Design review of a minibinder against molybdopterin synthase

The starting design was a minibinder of 66 residues that rested its second and third helices, along with the loop after its first, against the catalytic subunit of bacterial molybdopterin synthase.

Target sequence: MGQIVKEADIEVDVATEKFSVADIYAQFVAGESDAIGTMVMHHGRIKYPGKVLADFRLVNLDALVDDVCEGLRTIAIDASWKFLLQRIYILHRLGEVERGGDVLLVICSAVTRGDAFKACAWIVDEIKKEQLIALRELS

Starting design: NVEITPEEERALREVFDKAVARGNLPEEMYEGFLEYYRKQVKKGKTFEEFMKDMQEVLDNYDRENA

Predicted structure:
Amino acid sequence: MGQIVKEADIEVDVATEKFSVADIYAQFVAGESDAIGTMVMHHGRIKYPGKVLADFRLVNLDALVDDVCEGLRTIAIDASWKFLLQRIYILHRLGEVERGGDVLLVICSAVTRGDAFKACAWIVDEIKKEQLIALRELS
Amino acid sequence: NVEITPEEERALREVFDKAVARGNLPEEMYEGFLEYYRKQVKKGKTFEEFMKDMQEVLDNYDRENA
């Protein structure tokens, strides 16, 4: 058995159905320490017009790996050390999503706003490399 | 395994202690911090590059609390 190594509070989820952005954010806030000065949330939605199909009807978000949560967790763990954050939440949608539908939440809490903004942006950039999940526009 | 010289360990400890004092990390995470450092060196990052990255986080604190 290896040594116990303390890690940041990292939660990652995959959703195959619609989720409530407001409820998730409220739960994150309720669980947060008074010592935290900043929370930054990236709320990704399916925007119109499309990149490939300008007048697409919906998109499909496909898993490219067997364990998407493991991949998301790896990204979050790296971000937590890179920016010295103690708490991160990621939720990514899979399956079919209509225009304007919710796809991604990345919530970072930090002592400073600079670290929170940078970590959140870095995580989103890593996810957008499409190594875990691919977006395909459908008509 | 990645070797950490005594001089490097003193510097890593100093940066970690500053991060703890500022609230970035709890004191209990030192071993995790060292493991993260070793992981970065295995990926090709030098000690100097790692310290620069950590200093940027500490500089954010100073910038916001100046």

In the binder's loop, G23 and N24 made backbone hydrogen bonds to target Q86, while L25 lay against target W81 and L84. From the second helix, M29, F33 and Y36 gathered around target W81, and K39 formed a salt bridge with target D78. Along the third helix, V57 met target F83 and L84, N60 hydrogen-bonded to target D115, Y61 covered target V111 and T112, and E64 reached target T112, R113 and G114. All structures and binding effects described here were computed, and confirming them would take experiments.

With N24Q, the modelled complex seemed far more tightly bound than with the starting design. The loop asparagine had touched target L84 and made a backbone hydrogen bond to target Q86. Glutamine, longer by a methylene, gave up that bond but kept L84 and reached target V111, while an unfavorable approach of binder R63 to target K118 disappeared. Wider packing and less repulsion may both have helped. This mutant became the parent, meaning the best design so far and the base for further mutations.

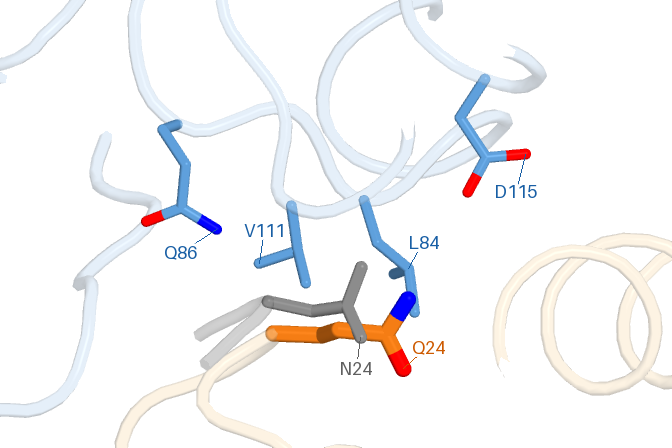
N24Q with target L84, Q86, V111 and D115, showing the old side chain in gray, the new one in orange and target residues in blue. Only one of the repeated predictions is pictured each time, with dashes for its possible hydrogen bonds; the discussion ignores those that don't recur across predictions.

The K45R/E56K/E64R mutant was classed as strongly affinity-reducing in the prediction, and it could not be placed reliably on the target. In the parent, E64 had formed a salt bridge with target R113 and hydrogen bonds to the backbone of R113 and G114. Binder E56 lay near target K118, and K45 near target K82. Reversing both acidic charges beside basic target residues probably caused repulsion, though the individual effects were not separated.

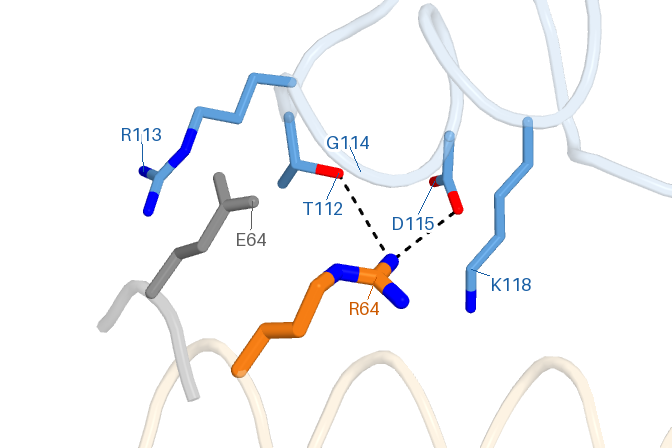
E64R with target T112, R113, G114, D115 and K118.

Predicted binding by the P26K/K39S/E56D variant trailed that of the parent. Binder P26 had only grazed target Q3 and I4, as E56 had target K118, whereas K39 had paired with target D78. None of the replacements held a lasting contact. The lost salt bridge was the most evident cost, although K39S was never tested alone.

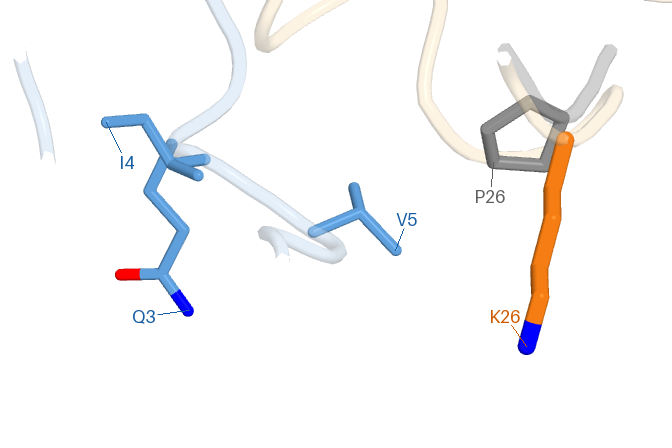
P26K beside target Q3, I4 and V5.

With G32D, the complex seemed about as tightly bound as before in the model. The glycine in the second helix had scarcely reached target W81, and aspartate now rested against it. A carboxylate is a poor partner for a largely nonpolar ring, which may be why the added contact brought no clear benefit. The mutation was not kept.

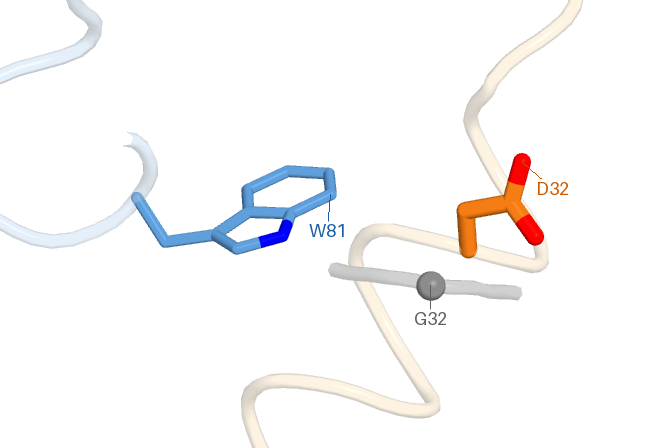
G32D beside target W81.

For D53T/M54F/E64L, the computed classification was strongly affinity-reducing, with no dependable binding arrangement. Binder D53 had brushed target K82, and M54 had brushed target W81 and K82. Leucine could reproduce neither the hydrogen bonds nor the salt bridge of binder E64, a plausible cause of the drop, but the other changes to the third helix may have contributed.

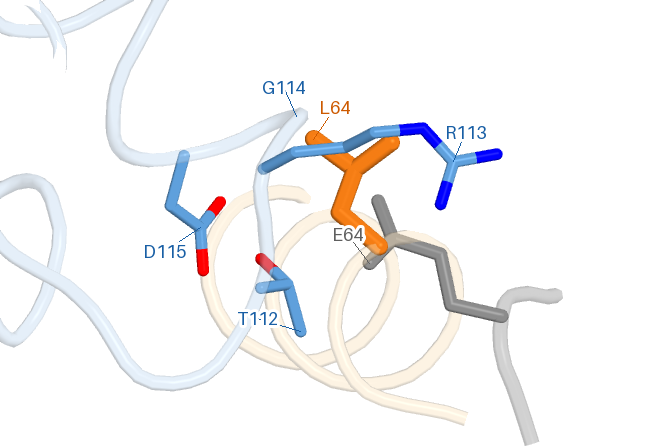
E64L overlaid on the parent's pose, with target T112, R113, G114 and D115.

Expected binding by the P26V variant resembled that of the parent. Valine exchanged the loop proline's faint contact with target Q3 and I4 for packing against target K6, and binder M29 picked up target E7. These additions apparently mattered little, and the parent stayed unchanged.

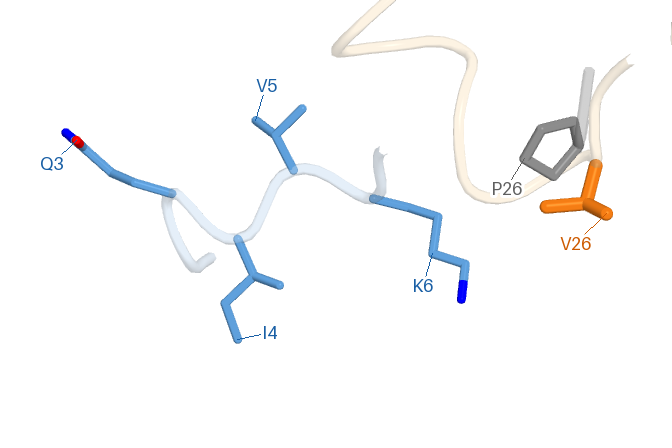
P26V with target Q3, I4, V5 and K6.

With E64D, the predicted complex seemed far more loosely bound. Aspartate retained the packing against target T112 and R113, the salt bridge to R113 and the hydrogen bond to its backbone. It lost the bond to the backbone of target G114, however, and binder R63 again came close to target K118. Because the charge was unchanged, this single mutation suggested that reach mattered: glutamate appeared long enough to engage the backbone at the start of a target helix more fully.

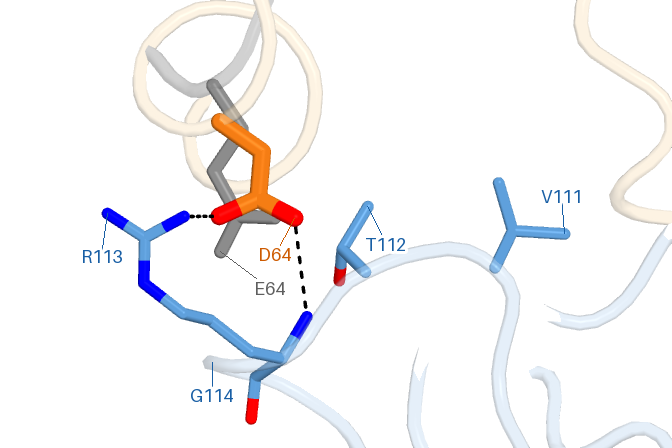
E64D with target V111, T112, R113 and G114.

The Q24M/M29F/E64T mutant was predicted to be strongly affinity-reducing, and its position on the target was uncertain. Binder Q24 had contacted target L84 and V111, and M29 had fitted against target V5, K6 and W81. A rigid ring may have suited that space less well than flexible methionine, but threonine's lack of glutamate's charge and length at position 64 could also have explained the loss.

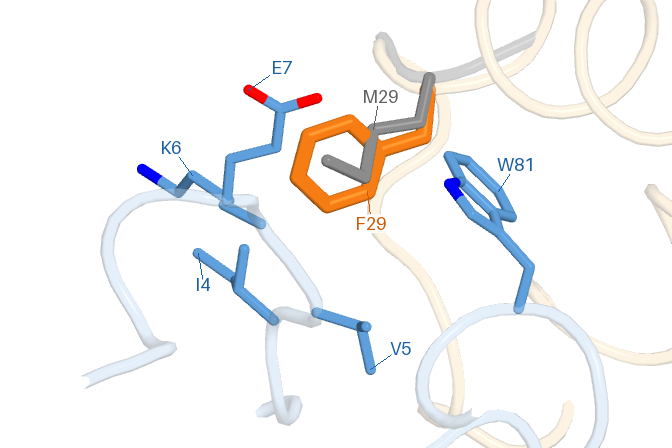
M29F overlaid on the parent's pose, with target I4, V5, K6, E7 and W81.

Computed binding by the M54Q variant fell short of the parent's. The methionine in the third helix had made only marginal contact with target W81 and K82, and glutamine made none that persisted. So small a change in contacts hardly explained the result. Methionine may have supported the binder's own hydrophobic packing in a way that a polar amide could not.

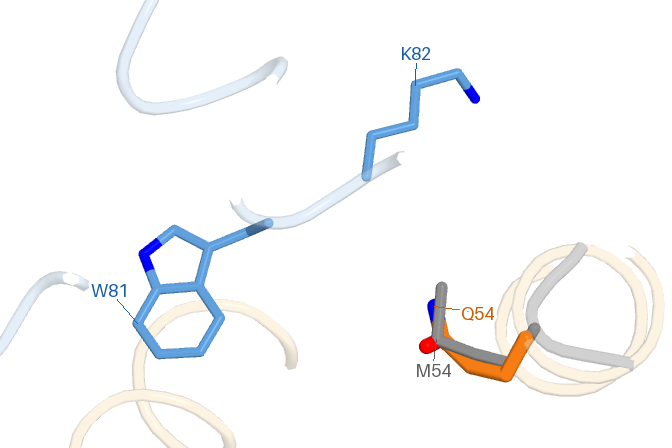
M54Q near target W81 and K82.

With P26L/K39Y/Y61G, the complex seemed much more loosely bound in the prediction, which yielded no trustworthy placement. The mutations removed the charge that binder K39 offered target D78 and the ring that Y61 laid over target V111 and T112. Glycine may also have destabilized the third helix. These looked likelier causes than the change at binder P26, where valine had been tolerated.

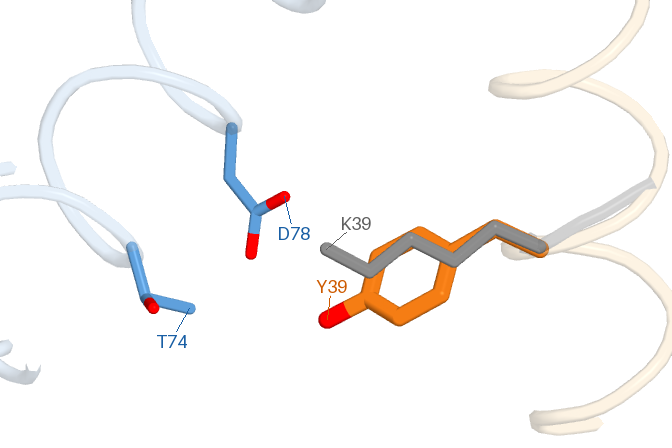
K39Y overlaid on the parent's pose, with target T74 and D78.

Y36V/M54H/E64N was classed as strongly affinity-reducing by the computation, and its contacts could not be assigned with confidence. Valine offered less surface than binder Y36 had presented to target W81, histidine put a polar ring in place of M54, and asparagine removed the charge that paired with target R113. Any of these could have done harm.

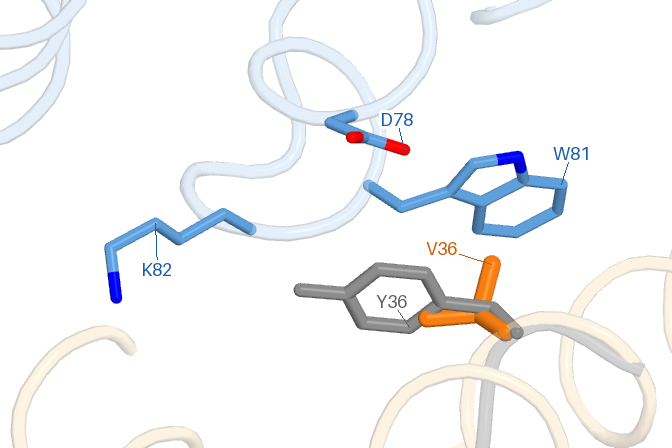
Y36V overlaid on the parent's pose, with target D78, W81 and K82.

Modelled binding by the G23E/L25Q/E64T variant lagged far behind the parent's, and no clear binding mode emerged. In the loop, G23 had bonded through its backbone to target Q86, and L25 had nestled against target W81 and L84. Glutamine probably suited that nonpolar patch poorly, but the simultaneous loss of binder G23 and E64 obscured its share.

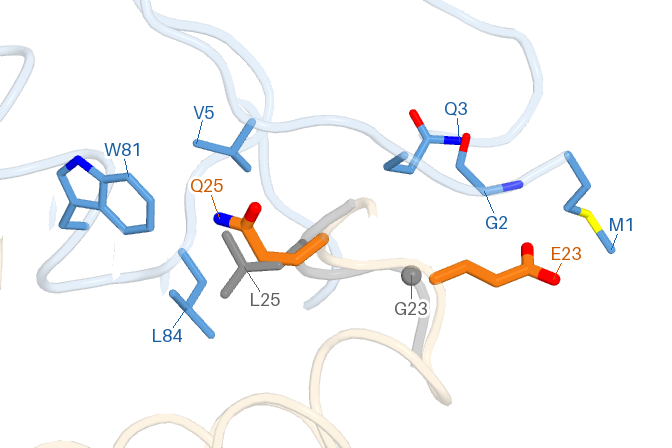
L25Q and G23E overlaid on the parent's pose, with target residues including Q3, V5, W81 and L84.

With K43Q/E56F/E64V, the computed complex seemed far less tightly bound, and its geometry was unresolved. Binder K43 had formed a salt bridge with target D78, E56 had lain near target K118, and E64 had paired with target R113. Neutral replacements presumably weakened the charge complementarity of both contacting helices.

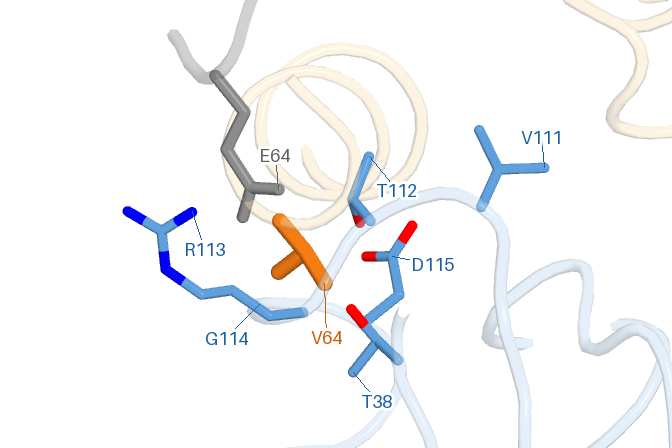
E64V overlaid on the parent's pose, with target residues including T112, R113 and G114.

The predicted classification of G23Y/Y36E/E64Y was strongly affinity-reducing, and the mutant found no convincing position on the target. It put bulky rings where binder G23 had bonded to target Q86 and where E64 had engaged target R113 and G114. It also replaced an aromatic neighbor of target W81 with an acid, possibly unwelcome near target D78. No single mutation could be blamed.

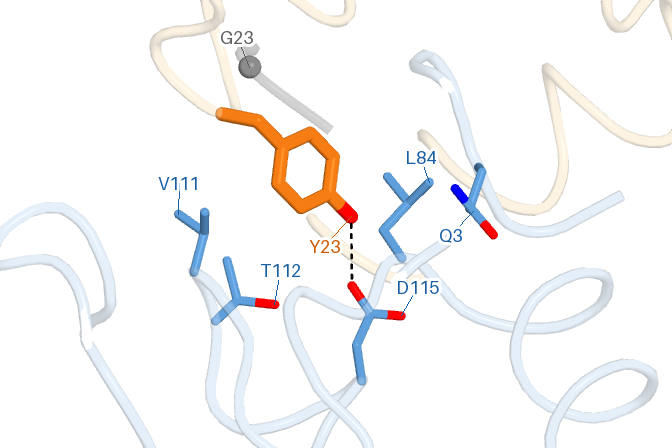
G23Y with target Q3, L84, V111, T112 and D115.

Predicted binding by the R22Y/P26K/K52E variant surpassed that of the parent. Tyrosine in the first helix skimmed target V111, as arginine had. Binder K26 lost the proline's faint contacts, position 52 in the third helix had no stable target partner before or after, and M29 lost its packing against target W81. The contacts did not explain the gain. All three mutations were carried forward with N24Q as the new parent.

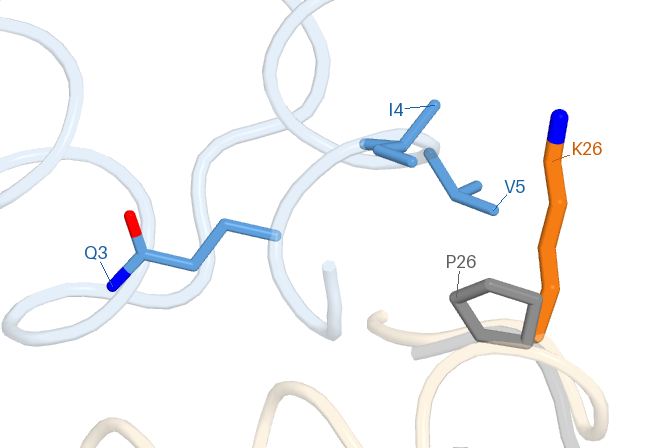
P26K near target Q3, I4 and V5.

With E28R/Y36L/N60T, the modelled complex seemed far more loosely bound than with the new parent, and its arrangement was in doubt. Binder E28 had leaned on target V5, Y36 on target W81 and K82, and N60 on target T112 and D115, with a hydrogen bond to the latter. Leucine lacked the broad aromatic face and threonine the amide's reach, so several contacts may have suffered together.

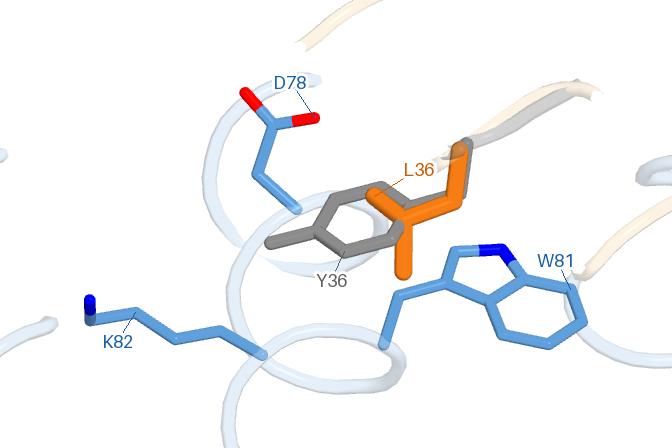
Y36L overlaid on the parent's pose, with target D78, W81 and K82.

The G23K mutant was computed to be strongly affinity-reducing. The backbone hydrogen bond to target Q86 gave way to glancing contacts with Q86 and V111, and the binder shifted. Its K43 lost the salt bridge to target D78, and its N60 came away from target T112. Glycine probably allowed a loop shape or close approach that lysine could not, with consequences across the interface.

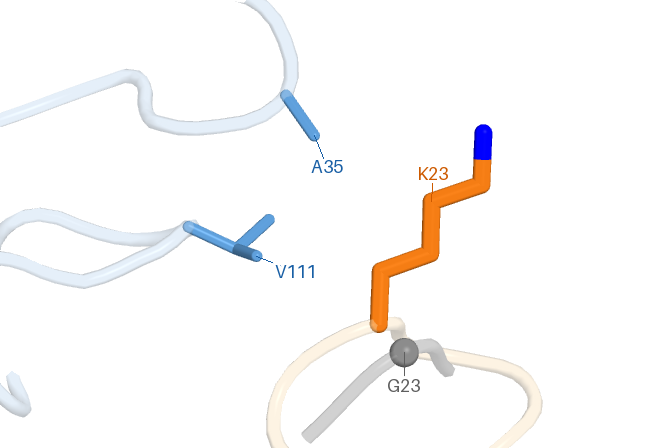
G23K with target A35 and V111.

Expected binding by the G32D variant, this time made from the new parent, trailed that parent's. Where glycine had lightly touched target Q3 and W81, aspartate pressed against target I4 and W81, and binder Y36 lost its contact with target K82. That loss, or the cost of partly burying a charge, may have tipped a previously neutral mutation into a harmful one. It was not kept.

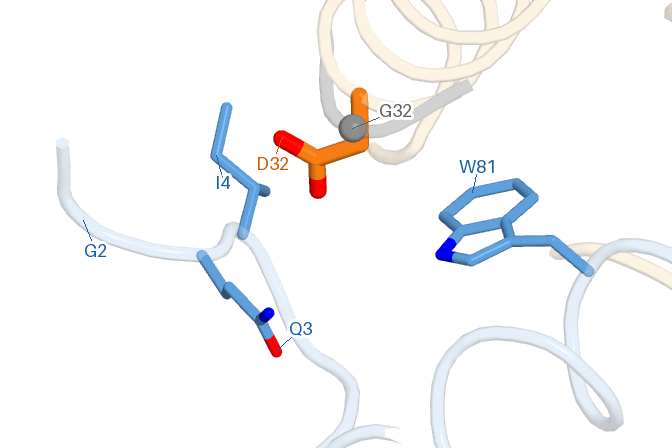
G32D with target G2, Q3, I4 and W81.

The best design overall was R22Y/N24Q/P26K/K52E, which had a confidently modelled interface and was predicted to bind far better than the starting design.

Final design: NVEITPEEERALREVFDKAVAYGQLKEEMYEGFLEYYRKQVKKGKTFEEFMEDMQEVLDNYDRENA

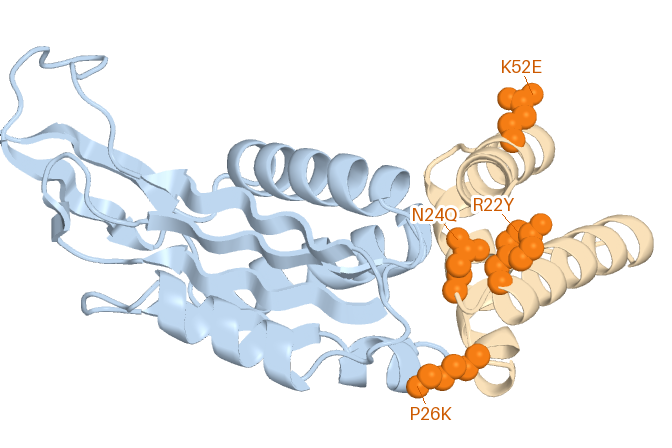
The whole final complex, with the target in pale blue, the binder in pale orange and side chains that differ from the start as orange spheres.

The predictions favored a binder with glutamate at position 64, long enough to pair with target R113 and hydrogen-bond to the backbone of both R113 and G114. In the loop they favored glycine at 23 for the backbone bond to target Q86, and glutamine at 24 to span target L84 and V111. Single mutations supported each of these preferences, as well as methionine over glutamine at 54.

Evidence for the rest of the interface came only from modelled contacts and combined mutations. It pointed to nonpolar or aromatic side chains at binder positions 25, 33, 36 and 57 around target W81, F83 and L84, methionine at 29 against target V5 and K6, and tyrosine at 61 over target V111 and T112. Around these, lysines at 39 and 43 complemented target D78, glutamate at 56 paired with target K118 in the final design, and asparagine at 60 bonded to target D115. Binder position 26 had room for variation. The predictions argued against shortening or replacing binder E64, putting a large side chain at 23, placing an acid at 32 beside target W81, or stripping away the aromatic contacts and complementary charges.